# Fitting a minibinder to a death-on-curing toxin

How does a small protein cover an oily patch while also satisfying the charged and polar groups around it? That is the problem posed by this site on a type II toxin-antitoxin system death-on-curing family toxin from Synechococcaceae. Its helices present leucine, isoleucine, valine and alanine, bordered by charges and an accessible stretch of backbone.

Target sequence: MPEPQWLDRDLVDALHDQSLRLHGGLAGVRDVHVLEAAIASPRNLWAYDGEENLFRLAAHLLVSLAKAHAYSDGNKRIAIISAVAFLGGNGIELSIGAGELVPQTIRAARCREQDRGVEEEAIALWLELSSRMSSS

Starting minibinder, 71 residues: NNDDGGDSAESQRILARYRLIFNTKLQLYPDSDGLETLIDEIVAFLRENGIDADEFRRDMTQRVEAKRLGQ

This is the structural model for those sequences.
Amino acid sequence: MPEPQWLDRDLVDALHDQSLRLHGGLAGVRDVHVLEAAIASPRNLWAYDGEENLFRLAAHLLVSLAKAHAYSDGNKRIAIISAVAFLGGNGIELSIGAGELVPQTIRAARCREQDRGVEEEAIALWLELSSRMSSS
Amino acid sequence: NNDDGGDSAESQRILARYRLIFNTKLQLYPDSDGLETLIDEIVAFLRENGIDADEFRRDMTQRVEAKRLGQ
Repeated sequence: MPEPQWLDRDLVDALHDQSLRLHGGLAGVRDVHVLEAAIASPRNLWAYDGEENLFRLAAHLLVSLAKAHAYSDGNKRIAIISAVAFLGGNGIELSIGAGELVPQTIRAARCREQDRGVEEEAIALWLELSSRMSSS
Repeated sequence: NNDDGGDSAESQRILARYRLIFNTKLQLYPDSDGLETLIDEIVAFLRENGIDADEFRRDMTQRVEAKRLGQ
């Protein structure tokens, strides 16, 4: 597998800004350190744990952003958007509406750390099944 | 208006970024009233920065139509 295309901070900020323009909310980053750690987390999982499954990497990004709560507003929304953008940047389009990931994202944001692996597996499966319903 | 701003490497990176932004929104919110507005806003931004946005507008408008018909 080729190395995945990773989202950078500037792209995630741009996605967040567009989300705020369309959905409302306060601009700003509450914690730059946790934001950058969350954005880097799928690359670290790939580099250090050998994870090559794009859906597991996308789910890890989603949960990392949702739990980081690094922006003033829209943290769950940017988690979903970033996971979809990560897959899209790697050539994977989904047949999934945003509403279908909201309950899983809320649950993952609130889950205890020991439950995180289960929430990430559930999200990764959902993303994978949604991609199989799209033509290649 | 002549189209000579669209071939720099920086222009192509910016276009790829906004295509990803728009396509991500389209996947998540295909029925949003805001999709056409988002196209207009991105086109305005690209043109303000000297980047030819004509192909972007045509492509994204076509993708919205195709997505809504294929639902």

Every structure and binding outcome here is a computational prediction rather than a measurement.

The binder's first helix makes most of the starting contacts, through R17, L20, I21, T24, K25, Q27 and L28. Each candidate alters the best design so far, called the template. Target residues are labelled as such; all others are the binder's.

## 1. L28S and R63L

What is the verdict on L28S with R63L: tighter, looser or the same predicted binding?

Prediction: Much looser.

In the template, L28 nestles against target I80, I81, V84 and A98, while R63, on the third helix, forms a salt bridge with target E93. The candidate has no reliable bound structure. Losing hydrophobic bulk, the charge pair or both could be responsible.

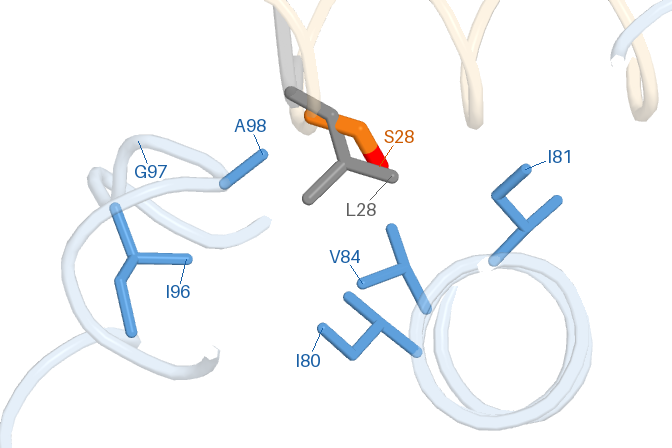
L28S overlaid on the template's pose near target I80, I81, V84 and A98, with the old side chain gray, the new one orange and target residues blue. The close-ups each come from a single predicted structure, whose polar contacts are dashed; the discussion ignores those that don't recur across predictions.

## 2. K25Q and E65K

Could you tell me whether K25Q with E65K should bind more tightly or more loosely than the template?

Prediction: More tightly. Both changes are kept.

Q25 rests against target L22 as lysine did, and I21 gains contact with target Q18. Position 65, on the third helix, has no lasting contact either way. A neutral side chain may suit the leucine's surroundings better, but neither change is tested alone.

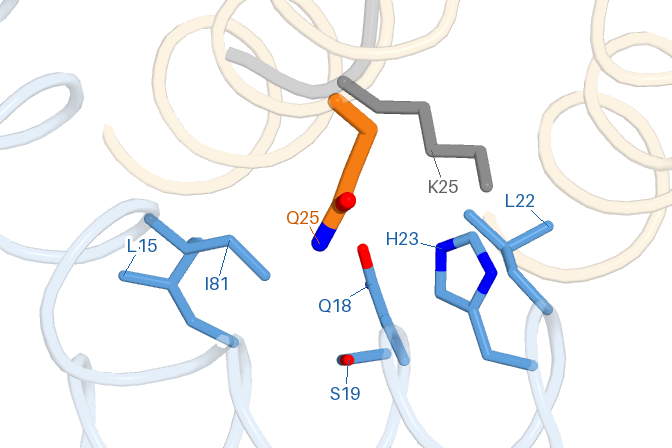
K25Q beside target L15, Q18 and L22.

## 3. L28I and Y29Q

Would one expect L28I with Y29Q to bind less well than the template?

Prediction: Yes, weaker binding is expected.

I28 still meets target I81 and V84 but loses target I80 and A98, including a backbone hydrogen bond to the latter. In the following loop, Y29 lies against target H23, I81 and A98, whereas glutamine only grazes the histidine. Thinner coverage of this patch probably explains the decline.

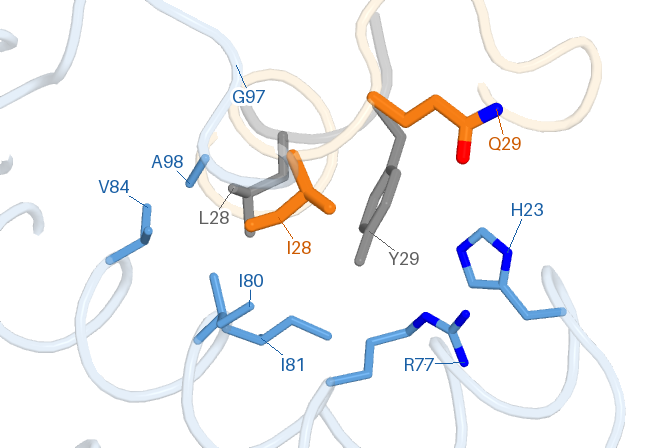
L28I and Y29Q with target H23, I80, I81, V84 and A98.

## 4. Y18N and E41Y

Does Y18N with E41Y weaken or strengthen modelled binding?

Prediction: Neither; it holds about steady, and the template stays.

On the second helix, E41 trades its salt bridge to target R21 for a tyrosine that hydrogen-bonds to that arginine and leans on target Q18 and R21. Position 18 loses only a glancing touch. The exchanges may roughly cancel.

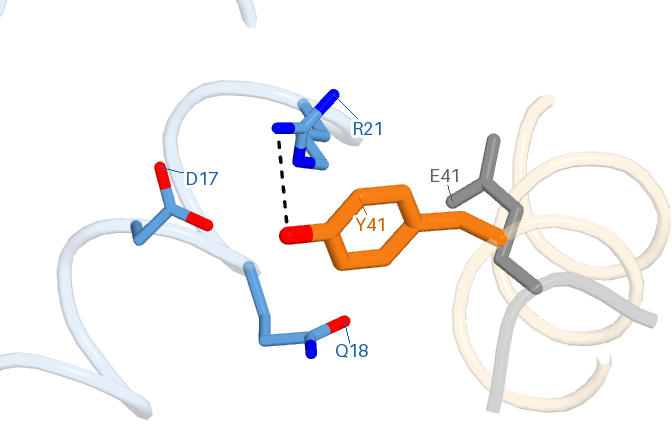
E41Y near target D17, Q18 and R21.

## 5. L28V and L38M

Tighter, looser or the same: what is the forecast for L28V with L38M?

Prediction: Tighter. This becomes the template.

V28 keeps target I81 and V84, exchanging target I80 and A98 for target L101. On the second helix, flexible M38 reaches target L22 as well as target Q18. Q25 gains a hydrogen bond to the backbone of target L15, though I21 leaves target Q18 and Y29 leaves target A98. With such mixed shifts, neither change can claim the credit.

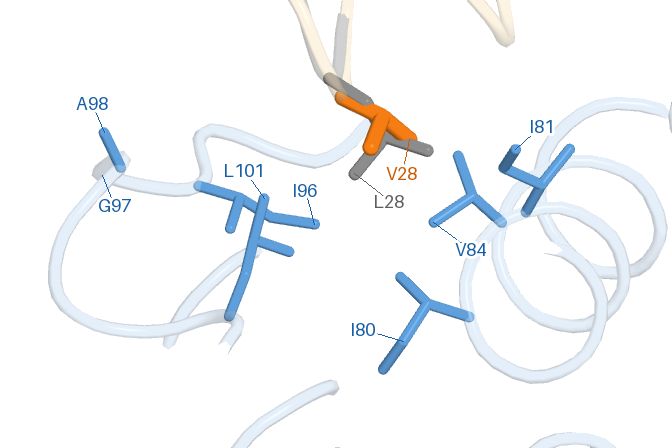
L28V among target I81, V84, A98 and L101.

## 6. L20D and Y29G

Would you say L20D with Y29G is predicted to bind more tightly or more loosely?

Prediction: Far more loosely.

The template's L20 covers target A85, G88 and G89, and Y29 contacts target H23 and I81. The candidate cannot be placed on the target with confidence. Burying aspartate's charge is likely costly, and glycine removes the aromatic ring altogether.

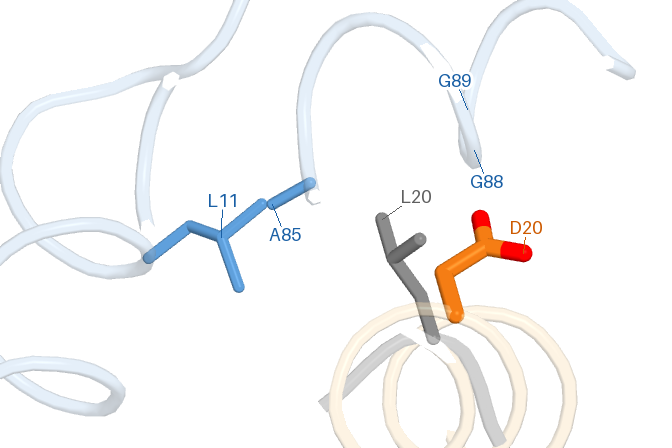
L20D overlaid on the template's pose near target L11, A85, G88 and G89.

## 7. T24V and G34N

Should we anticipate weaker binding from T24V with G34N?

Prediction: Yes, much weaker.

V24 touches the same target residues as threonine: L15, I81, V84 and A85. N34, on the second helix, meets target L22 more fully than glycine did, and Q25 adds target Q18. These contacts do not explain the loss.

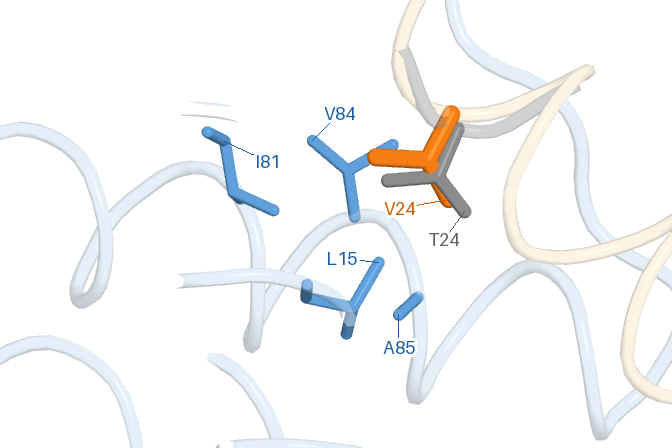
T24V facing target L15, I81, V84 and A85.

## 8. Q25F

Does Q25F weaken or strengthen predicted binding?

Prediction: It strengthens it, and F25 is carried forward.

Glutamine offers a hydrogen bond to the backbone of target L15 and contact with target L22. Phenylalanine gives up that bond but spans target L15, Q18, S19, L22 and I81. Nearby contacts rearrange, and E41 loses its salt bridge. The ring appears to fill a largely hydrophobic hollow well enough to outweigh both polar losses.

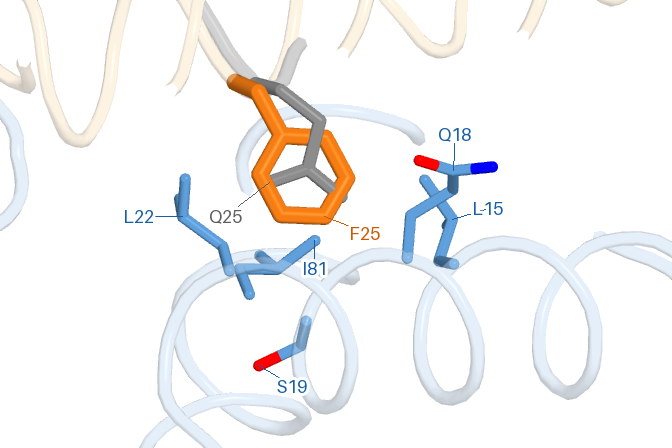
Q25F among target L15, Q18, S19, L22 and I81.

## 9. Q27Y and M38Q

What is the call on Q27Y with M38Q: tighter, looser or the same computed binding?

Prediction: Looser.

Q27 sits against target V84 and E93 and hydrogen-bonds to the backbone of target L94, on a strand. Tyrosine bonds to target E93 but loses the valine contact and the bond to the leucine. Q38 swaps methionine's contact with target L22 for a hydrogen bond to target Q18. The new polar bonds seem to be poor compensation.

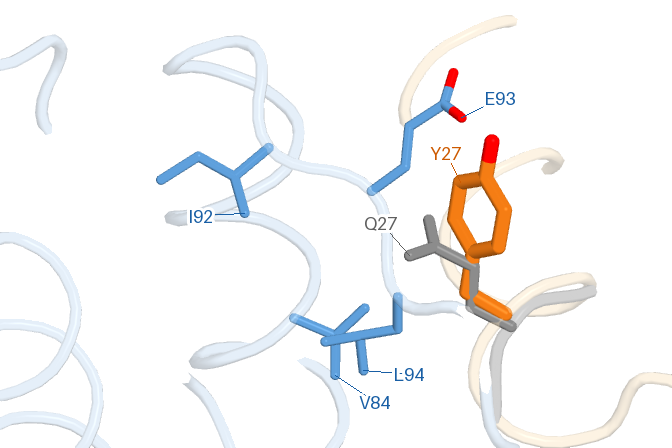
Q27Y beside target V84, E93 and L94.

## 10. Y18L and V28L

Can you tell whether Y18L with V28L should bind more tightly or more loosely?

Prediction: Neither; it binds about as well, so the template stays.

Restoring L28 recovers target I80 and the backbone hydrogen bond with target A98. E41's salt bridge also returns, while M38 shifts from target L22 to target Q18. Position 18 stays off the interface. Either leucine or valine appears workable at 28.

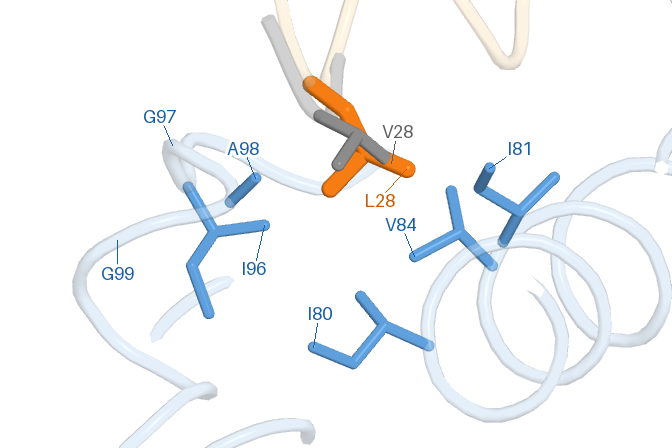
V28L with target I80, I81, V84 and A98.

## 11. Q27H and M38Y

Would one anticipate Q27H with M38Y to bind less well?

Prediction: Yes, far less well.

Histidine keeps the bond to target L94 and adds one to target E93, but loses target V84 and the backbone bond with target A98. Y38 contacts target Q18 instead of target L22. As in candidate 9, two hydrophobic contacts disappear, a plausible shared cause.

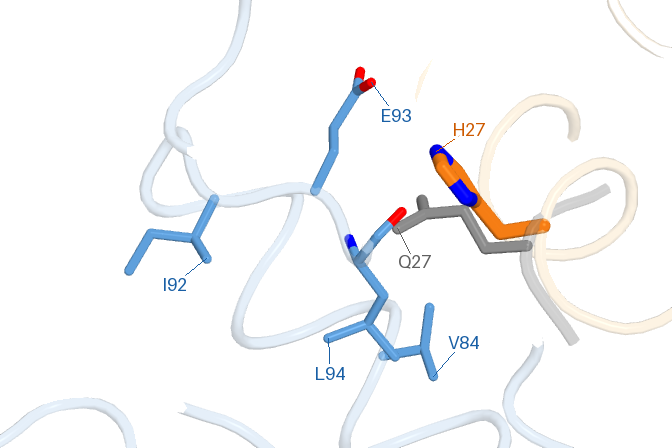
Q27H next to target V84, E93 and L94.

## 12. T24S and E41Q

Is T24S with E41Q expected to weaken or strengthen binding?

Prediction: Neither; it is about level, and the template is unchanged.

Serine retains target I81 and A85 but loses target V84. Position 41 only brushes target Q18 and R21, before and after. Threonine's methyl group seems dispensable here, with the hydroxyl still present.

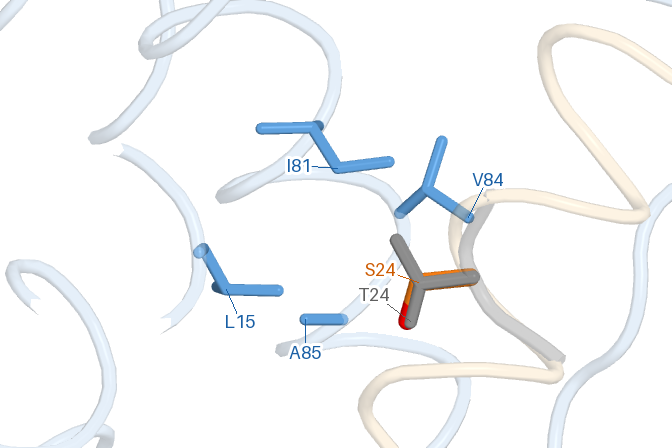
T24S near target I81, V84 and A85.

## 13. F25N and L35E

Your verdict on F25N with L35E: tighter, looser or the same predicted binding?

Prediction: Much looser.

Small, polar asparagine merely skims target Q18 and L22, abandoning the ring's broad coverage. V28 and M38 also lose hydrophobic contacts. Position 35 makes no lasting target contact, although a charge there could disturb the binder's second helix.

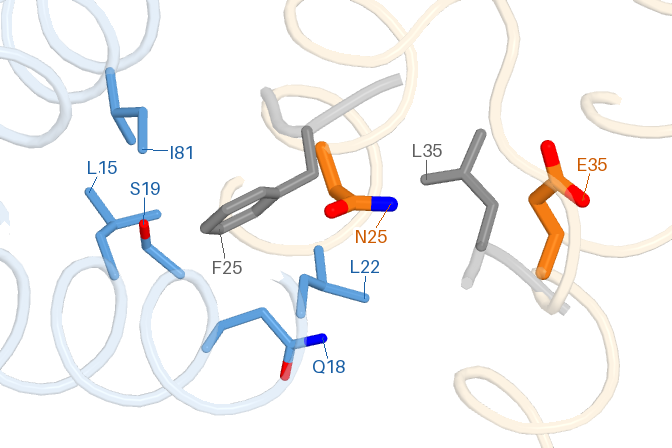
F25N and L35E with target L15, Q18, L22 and I81.

## 14. L20T

Could you say whether L20T should bind more tightly or more loosely than the template?

Prediction: Far more loosely.

Leucine lies across target A85, G88 and G89, whereas threonine manages only a faint touch on target L11. Alanine and glycine project little from a helix, so reaching them probably takes a longer nonpolar side chain.

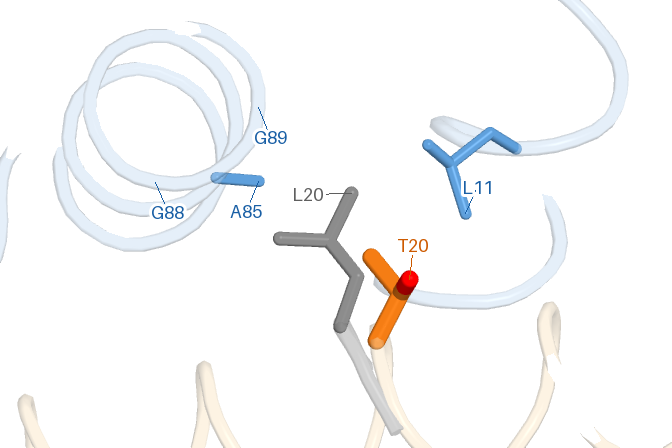
L20T beside target L11, A85, G88 and G89.

## 15. T24V

Would one expect weaker binding from T24V alone?

Prediction: Yes, weaker binding is expected.

Valine keeps target I81, V84 and A85 and adds target L15. Elsewhere, L20 loses target A85, V28 moves from target A98 to target L101, and R63 loses its salt bridge. Valine replaces threonine's hydroxyl with a methyl, so the contrast with serine suggests that the hydroxyl matters, though no hydrogen bond from it to the target is seen.

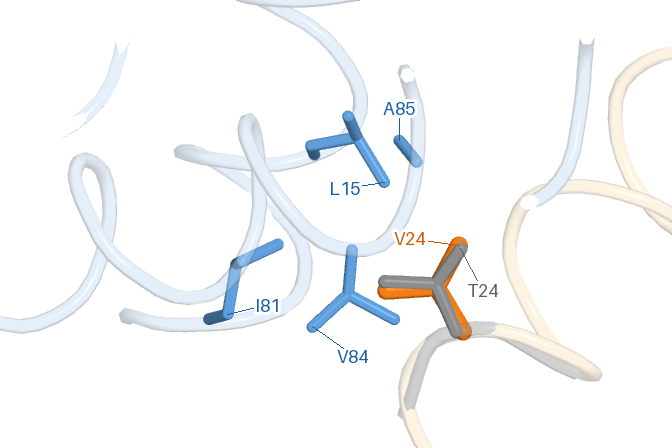
T24V among target L15, I81, V84 and A85.

## 16. R19A and T24L

Does R19A with T24L weaken or strengthen computed binding?

Prediction: It weakens it greatly.

No dependable bound arrangement emerges. T24 fits against target I81, V84 and A85, where leucine may be too bulky, besides lacking the hydroxyl. R19 has no persistent target contact, but its replacement could still contribute.

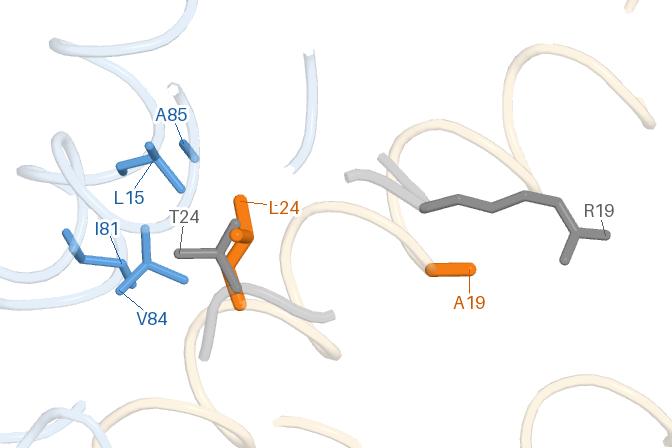
T24L and R19A with target L15, I81, V84 and A85.

## 17. L20F and F25W

Tighter, looser or the same: what is expected of L20F with F25W?

Prediction: Much looser.

F20 keeps leucine's partners and adds target L11, while W25 gains target H23 and loses target L15. Y29 comes away from target L22 and I81, and R63's salt bridge breaks. One or both larger side chains may crowd their neighbors out of position.

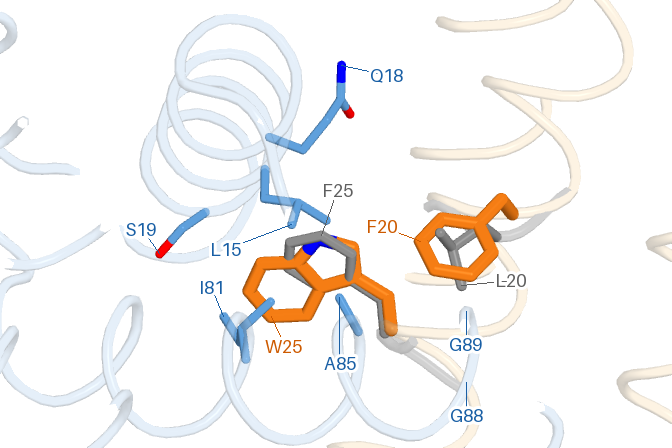
F25W and L20F near target L15, Q18, I81, A85 and G88.

## What this target wants

The best design is candidate 8, predicted to bind far better than the start, with a confidently modelled interface. It carries K25F, L28V, L38M and E65K.

Final sequence: NNDDGGDSAESQRILARYRLIFNTFLQVYPDSDGLETMIDEIVAFLRENGIDADEFRRDMTQRVKAKRLGQ

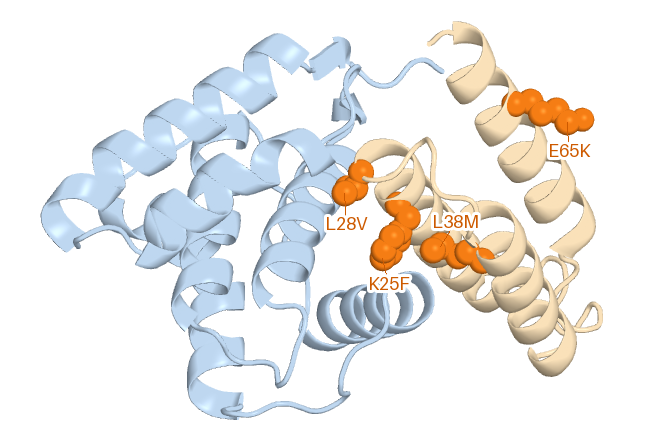
The final complex, with the target pale blue, the binder pale orange and side chains that differ from the start as orange spheres.

The predictions favor a first helix with closely sized nonpolar side chains: leucine at 20 over target A85, G88 and G89, phenylalanine at 25 between target L15, L22 and I81, and valine or leucine at 28. Position 24 appears to want a small residue with a hydroxyl, threonine or serine.

Around this core they favor Q27 bonding to the target's backbone, Y29 against target H23, and M38 on target L22, although that evidence comes from paired changes. I21 covers target L11 and L15, while R17 and R63 form salt bridges with target D8 and E93; none of these is tested alone.

The predictions argue against short polar residues at 20 or 25, enlarging both positions together, and valine or leucine at 24. Extra bulk or a new hydrogen bond is no guarantee of better modelled binding when it displaces existing hydrophobic contacts.